Reshaping an antibody interface with a Rap1a immunity protein domain

The surface this antibody Fv covers is largely helical, with hydrophobic side chains bordered by polar and charged ones. It belongs to a Rap1a immunity protein domain-containing protein from Terriglobia.

Target: MRHLPRLLMLVTIVSCPAAEQMKVGDLYKMCTSSNQIDKTACSFYVLGVFEGAGLGAGAVRDKSGTFRELKDKPFCVPEGLSSAAMELVVKMKMGEDLAVYPQDREMPAVSFVIGVIVHEFPCQKAN

Starting design: VH: EVQLQQSGAEIVRSGASVKLSCAASGFTYDDLYIHWVKQRPEQGLEWIGWIDIDSGNTAYAPKFQGKATMTADTSSNTAYLQLSRLTSEDTAVYFCNGLGAADDGEPLNYWGQGTTLTVSS VL: DVLMTQTPLSLPVSLGDQASISCRSSQSLVYFFGYTLLEWYLQKPGQSPKLLIYKASFRYSGVPDRFSGSGSGTDFTLKISRVEAEDLGVYYCFQVLSGNLTFGGGTKLEIK

Modelled complex:
Amino acid sequence: MRHLPRLLMLVTIVSCPAAEQMKVGDLYKMCTSSNQIDKTACSFYVLGVFEGAGLGAGAVRDKSGTFRELKDKPFCVPEGLSSAAMELVVKMKMGEDLAVYPQDREMPAVSFVIGVIVHEFPCQKAN
Amino acid sequence: EVQLQQSGAEIVRSGASVKLSCAASGFTYDDLYIHWVKQRPEQGLEWIGWIDIDSGNTAYAPKFQGKATMTADTSSNTAYLQLSRLTSEDTAVYFCNGLGAADDGEPLNYWGQGTTLTVSS
Amino acid sequence: DVLMTQTPLSLPVSLGDQASISCRSSQSLVYFFGYTLLEWYLQKPGQSPKLLIYKASFRYSGVPDRFSGSGSGTDFTLKISRVEAEDLGVYYCFQVLSGNLTFGGGTKLEIK
């Protein structure tokens, strides 16, 4: 998308909170830290991404402005799966990826976490 | 110049243990992963596991659980592979493979020269 | 575990020929963002393995453009457009999707 004049872009660069997104490397360090505050932050980050992605799928507006669910859900969580088990899957997949592609430490953590969830919890197809 | 220097050839009696080393030099970043790979005579490659030099975190292939122990010394950028209760099945060349990323995000993949281990009866 | 099967086991060629080496995985290696977590290595006699291709189709730094990787899902191909003497050796595919990383059995590229 082409932005407005350069003055507006300079203001956006200085104050844009999106440029400070959590990176995979930072999230992984929190998830593997011995510090309890870091461990708790990891848990809530993963849970927040999971809940936000699920809620977003149910809060889509059509052209008339009416709320509707996405027909094709991005993921389906097995009944009874704990948030702790989901966090372990995400943590394990981050470690596995960084061990082969260390450059992925610079990837946005939210993108990685969503990718793992969608890949590991696919919806069952009809038939 | 980036190099992975492995320790020299070993001849060890069956039942003993051995500790192989892989010293990294010329690396200018802090996210170095060392993978260990086994190759028996006239055979293919087997992945043993990886270790993160900085944290000491590891993962092992199931068949090497209890056989192999990986450690690292962060201050010298050296990874170690210890093999226990050696048998003739452990006679092989052992390679270390160093994985990292440059400051510009380019992948780095370097190999040590290999260490030959011979287990005598 | 992900089983990796390479064919052929031996591939005799004349210099200048095109060569094609196949690798099949027991499960899909496609991950999120469309990444395919498959690598190709060459091991020349008496040497350590060298990375050729990562993520199924990306050439590692310094690898000649006569090498190309392709494939999706479970079927992968390494092509060499014009074989040179320095290309002789054993080629391995390697999957990096699972936590238990696995090599294929190898394909020996050799002179007819």

Numbering is sequential along each chain. At the start, heavy-chain Tyr33 lies against target Leu98, Ala99 and Pro102, while the light chain surrounds target Tyr101 and reaches the stretch from Ser111 to His119. All structures and outcomes here are computed, with nothing measured in a laboratory. Each variant is built on and compared with the incumbent, the best design so far.

1. How does heavy-chain D31N/G100S with light-chain K55D/G99R fare? Prediction: It ranks about level and is set aside. Heavy-chain Asn31 loses the salt bridge to target Arg105, while light-chain Arg99 forms one with target Glu96, possibly compensating.

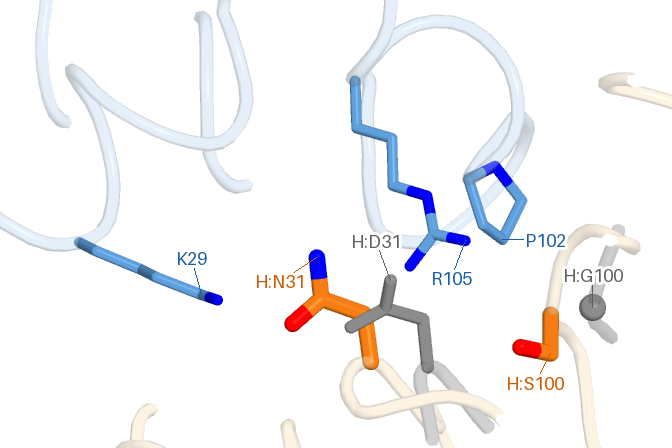
Heavy-chain D31N/G100S (old side chains gray, new orange) with target Lys29, Pro102 and Arg105 (blue). Throughout, dashed lines are the polar contacts of just the one model drawn; the text counts only contacts that most of the models share.

2. What follows from heavy-chain G100S with light-chain L37Q/V96A? Prediction: The ranking barely moves, so the incumbent stays. Light-chain Gln37 keeps the packing against target Tyr101 and adds a hydrogen bond. The smaller light-chain Ala96 still reaches target Val100 and Tyr101.

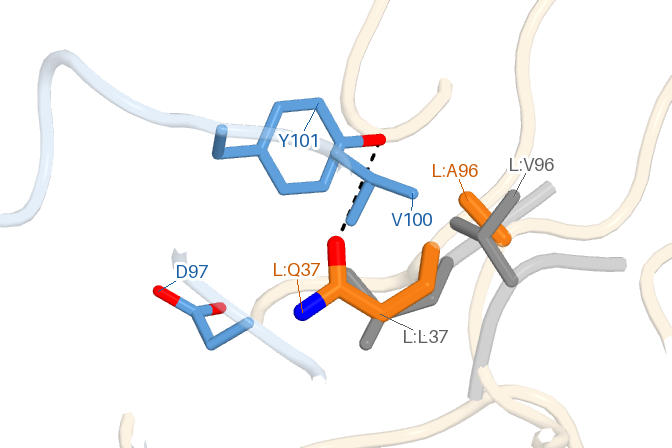
Light-chain L37Q/V96A with target Asp97, Val100 and Tyr101.

3. Where does heavy-chain G105N with light-chain F32L rank? Prediction: About even with the incumbent, which remains. Light-chain Leu32 covers target Phe112, Gly115 and Val116 as phenylalanine does, and adds His119, so the aromatic ring seems dispensable. Heavy-chain Asn105 only grazes the target.

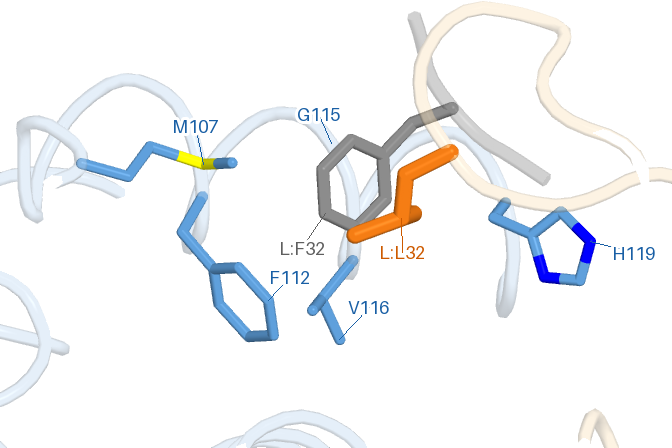
Light-chain F32L with target Phe112, Gly115, Val116 and His119.

4. What does heavy-chain G105Q with light-chain K55N do? Prediction: It scores below the incumbent. Light-chain positions 55 and 96 stop packing against target Tyr101, and light-chain Glu39 loses its hydrogen bond there. A looser hold on that ring may matter, though variant 1 tolerates similar losses while bonding to it through the backbone at position 55.

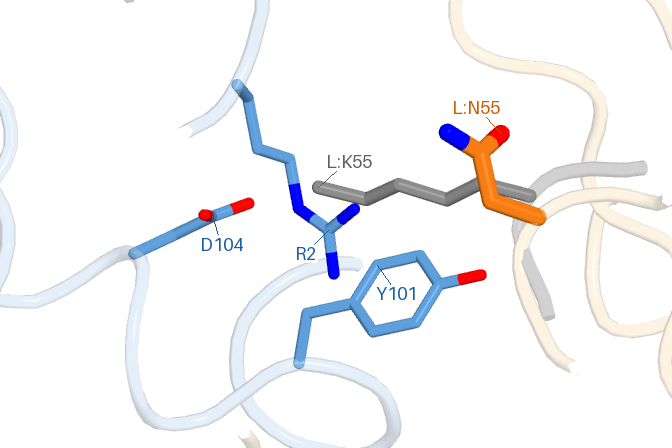
Light-chain K55N with target Arg2, Tyr101 and Asp104.

5. How does heavy-chain G100V/P107Y with light-chain L97Q/G99D compare? Prediction: It roughly ties and is not kept. Heavy-chain Tyr107 spreads over target Tyr101, Pro102 and Gln103, where proline makes little contact. Light-chain Asp99 puts a negative charge near target Glu96, perhaps cancelling any benefit.

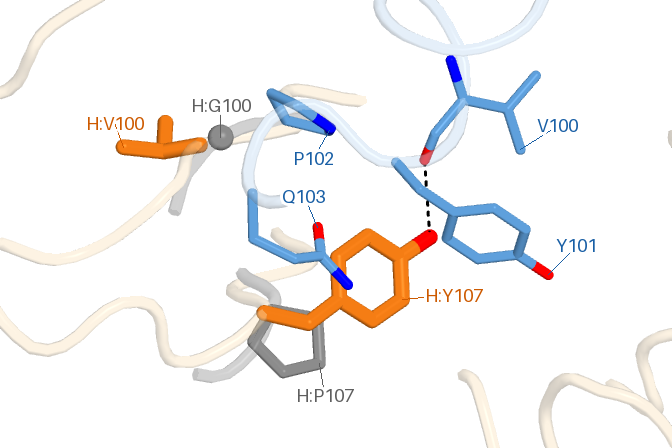
Heavy-chain G100V/P107Y with target Val100 through Gln103.

6. What comes of heavy-chain W50F with light-chain Y54I/S98N? Prediction: The variant ranks worse. Heavy-chain Phe50 still meets target Ala99, but light-chain Ile54 gives up the contact with target Tyr101. Reduced aromatic surface at either site could be responsible.

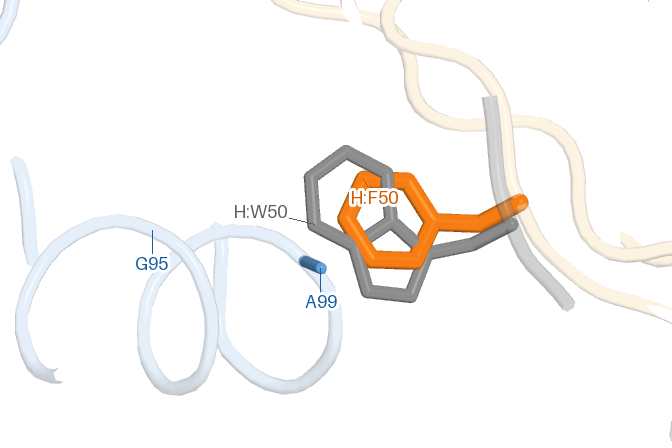
Heavy-chain W50F with target Gly95 and Ala99.

7. How does heavy-chain Y33N/G105E with light-chain F32L fare? Prediction: A large predicted loss. No reliable pose emerges, so the new contacts are unknown. Since variant 3 tolerates light-chain F32L, suspicion falls on the heavy chain, especially the removal of its Tyr33 ring from target Leu98, Ala99 and Pro102.

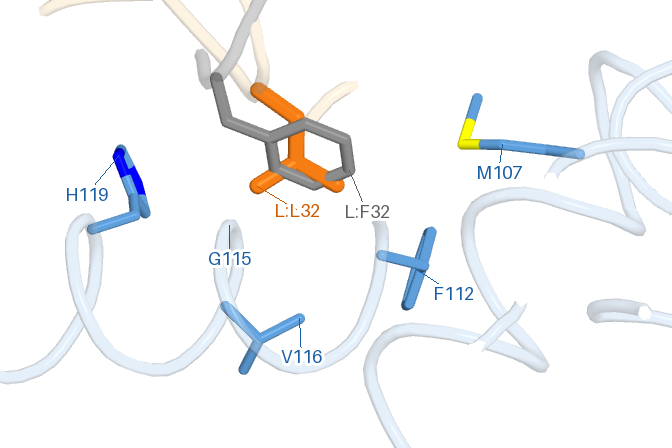
Light-chain F32L with target Phe112, Gly115, Val116 and His119.

8. What follows from heavy-chain D31E/W50V with light-chain F33M/V96I? Prediction: It underperforms in silico. Heavy-chain Glu31 keeps the charge but not the salt bridge to target Arg105, and the small heavy-chain Val50 scarcely reaches target Ala99. Light-chain Glu39 also loses its bond to target Tyr101. Light-chain Met33 finds target Met107 and Phe112, apparently without making up the difference.

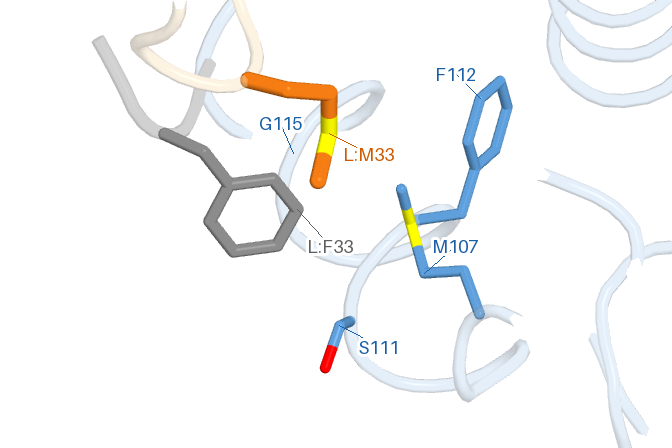
Light-chain F33M with target Met107, Ser111 and Phe112.

9. Where does heavy-chain Y33E/G100W rank? Prediction: Far below the incumbent. The antibody cannot be placed with confidence. Glutamate probably suits the hydrophobic patch under heavy-chain Tyr33 poorly, although tryptophan replacing glycine might also crowd the interface.

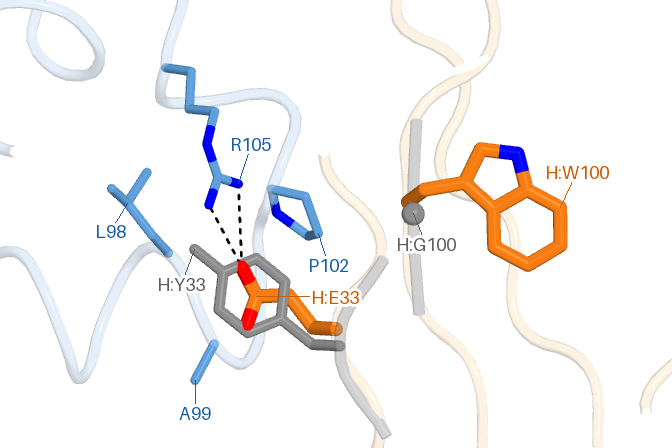
Heavy-chain Y33E/G100W with target Leu98, Ala99, Pro102 and Arg105.

10. What does heavy-chain L99M with light-chain F32S do? Prediction: It scores much like the incumbent, which stays. Heavy-chain Met99 holds target Val100 but lets go of Pro102. Light-chain Ser32 trades broad hydrophobic contact for a hydrogen bond to the target's Gly115 backbone, while neighbouring light-chain Phe33 takes over target Phe112.

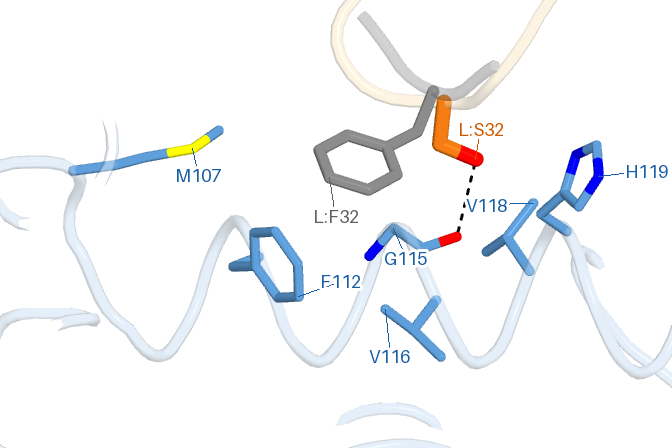
Light-chain F32S with target Phe112, Gly115 and Val116.

11. How does heavy-chain L99R with light-chain Y31L/Y35L compare? Prediction: It ranks better and becomes the incumbent. Heavy-chain Arg99 preserves leucine's packing against target Val100 and Pro102 and adds a hydrogen bond to the Val100 backbone, as a long side chain with a polar tip can. Light-chain Leu31 gains target Phe112, so the credit may be shared.

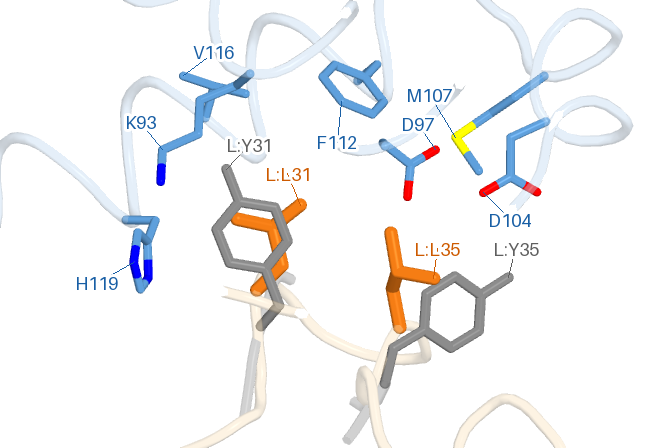
Light-chain Y31L/Y35L with target Asp97, Asp104, Phe112 and His119.

12. What comes of heavy-chain R99E/G105D with light-chain L38Y/E39K? Prediction: It ranks far worse. Heavy-chain Glu99 cannot donate arginine's hydrogen bond to the target's Val100 backbone. Light-chain Lys39 bonds there instead, but leaves target Tyr101, and the pose shifts. The two charge reversals plausibly disrupt the interface's centre.

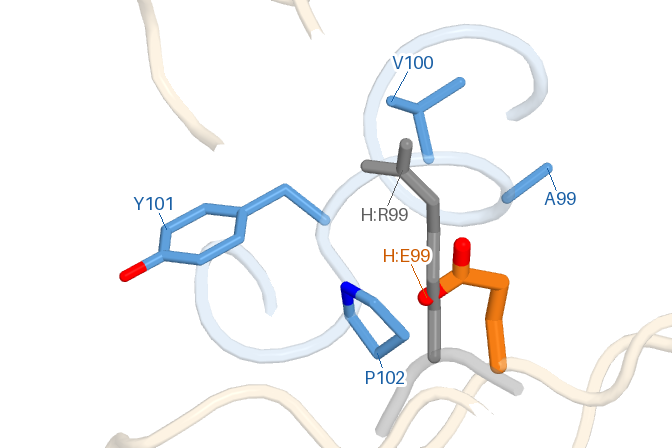
Heavy-chain R99E with target Ala99 through Pro102.

13. How does heavy-chain P107L with light-chain L37M fare? Prediction: A predicted gain, and both changes carry forward. Heavy-chain Leu107 retains proline's contact with target Gln103 and extends to Tyr101, which light-chain Met37 still touches. Fuller enclosure of that ring may help, as may new packing by light-chain Phe33 against target Ile114, Gly115 and Val118.

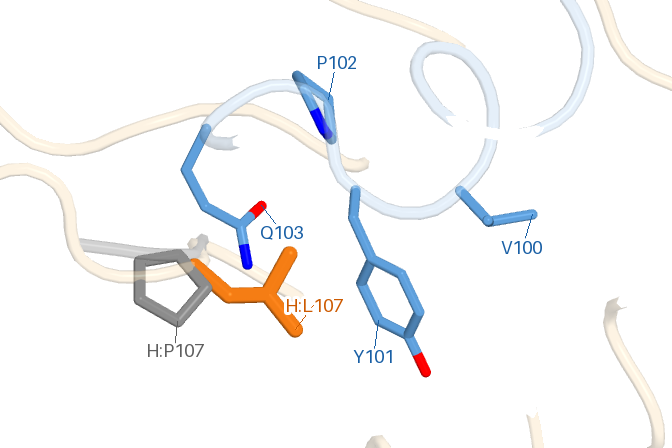
Heavy-chain P107L with target Val100 through Gln103.

14. What follows from heavy-chain N57L/L107N with light-chain F32P/F33N? Prediction: It outperforms the incumbent in silico and replaces it. Heavy-chain Leu57 nestles against target Tyr28, Lys91 and Met92, where asparagine has no lasting contact. Heavy-chain Asn107 keeps leucine's contacts and adds a hydrogen bond to the target's Gln103 backbone. The pose shifts and light-chain positions 32 and 33 disengage, suggesting that the heavy-chain gains outweigh those losses.

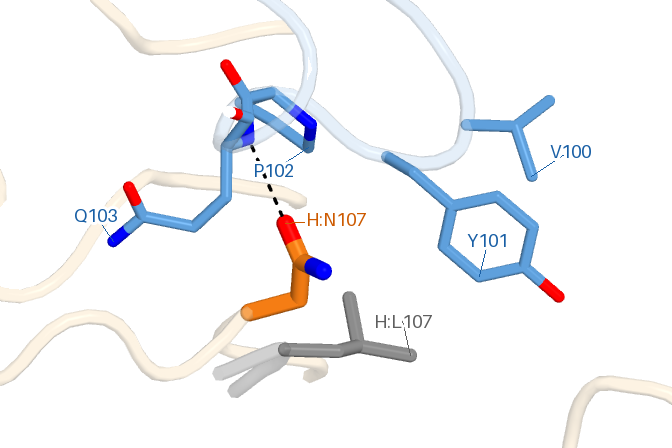
Heavy-chain L107N with target Val100 through Gln103.

15. Where does heavy-chain Y33I/S55P with light-chain Y54K/L101V rank? Prediction: It scores far below the incumbent. Heavy-chain Ile33 reaches target Ala99 but misses Leu98 and Pro102. Heavy-chain Pro55 leaves target Thr32, and heavy-chain Asp52 separates from target Tyr28. Packing by light-chain Lys54 against target Tyr101 seems too little to compensate.

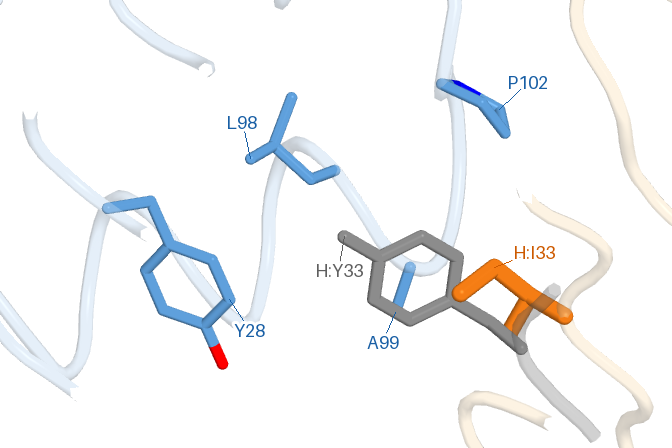
Heavy-chain Y33I with target Tyr28, Leu98, Ala99 and Pro102.

16. What does heavy-chain H35R/L57K/A102N do? Prediction: It underperforms severely in silico. With no dependable pose, any explanation is tentative. The longer heavy-chain Arg35 may break histidine's hydrogen bond to the target's Ala99 backbone, and heavy-chain Lys57 would bring positive charge near target Lys91.

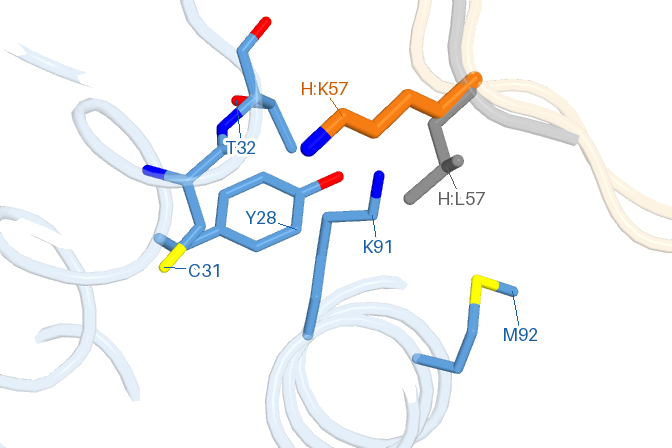
Heavy-chain L57K, laid onto the incumbent's pose, with target Tyr28, Lys91 and Met92.

17. How does heavy-chain Y33M/D52N/N107G compare? Prediction: The predicted loss is large. Heavy-chain Met33 keeps only target Ala99 from tyrosine's patch, heavy-chain Asn52 loses the hydrogen bond and packing with target Tyr28, and heavy-chain Gly107 has no side chain to hold target Tyr101 and Gln103. Any of these could contribute.

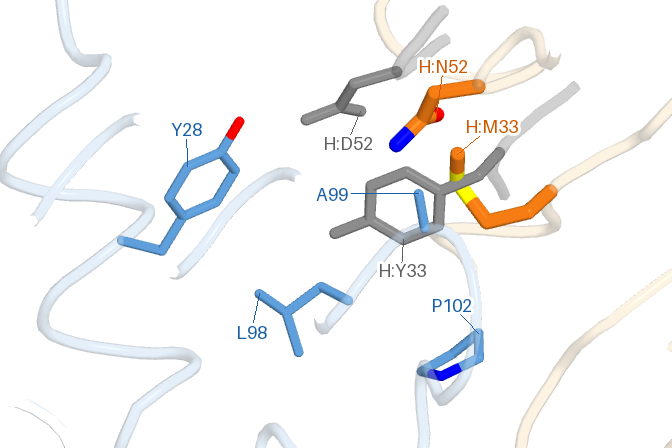
Heavy-chain Y33M/D52N with target Tyr28, Leu98, Ala99 and Pro102.

The best design overall is variant 14, which accumulates heavy-chain N57L/L99R/P107N and light-chain Y31L/F32P/F33N/Y35L/L37M. It ranks far better than the start, and its interface is predicted with confidence.

Final design: VH: EVQLQQSGAEIVRSGASVKLSCAASGFTYDDLYIHWVKQRPEQGLEWIGWIDIDSGLTAYAPKFQGKATMTADTSSNTAYLQLSRLTSEDTAVYFCNGRGAADDGENLNYWGQGTTLTVSS VL: DVLMTQTPLSLPVSLGDQASISCRSSQSLVLPNGLTMLEWYLQKPGQSPKLLIYKASFRYSGVPDRFSGSGSGTDFTLKISRVEAEDLGVYYCFQVLSGNLTFGGGTKLEIK

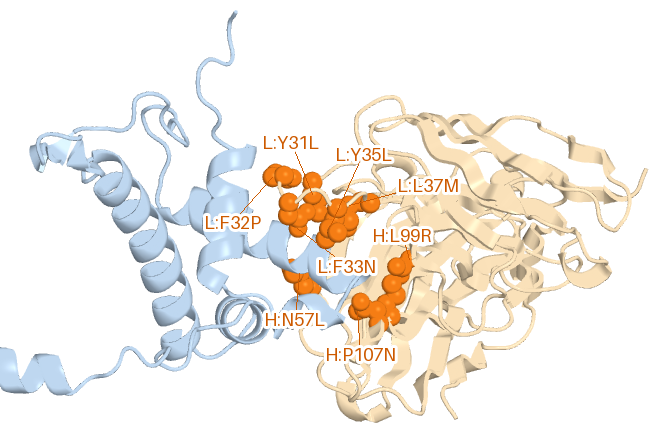
The final complex, target pale blue and binder pale orange, with side chains that differ from the start as orange spheres.

The predictions favor a binder centred on target Leu98 through Arg105, though grouped changes leave each position's role an inference. In the heavy chain, they favor broad aromatics at Tyr33 and Trp50 around target Ala99, and Asp31 opposite target Arg105. They also favor side chains that both pack and hydrogen-bond to the target's backbone: heavy-chain His35, Arg99 and Asn107, at target Ala99, Val100 and Gln103 respectively. Hydrophobic heavy-chain Leu57 and hydrogen-bonding Asp52 extend the interface to target Tyr28. Around target Tyr101, the preferred arrangement has light-chain Met37, Lys55 and Val96 packing and Glu39 supplying a hydrogen bond, while aromatics at light-chain 32 and 33 appear expendable.

The predictions argue against replacing heavy-chain Tyr33, shrinking heavy-chain Trp50, reversing the charges of heavy-chain Arg99 and light-chain Glu39 together, adding positive charge at heavy-chain 35 and 57, or thinning the contacts around target Tyr101.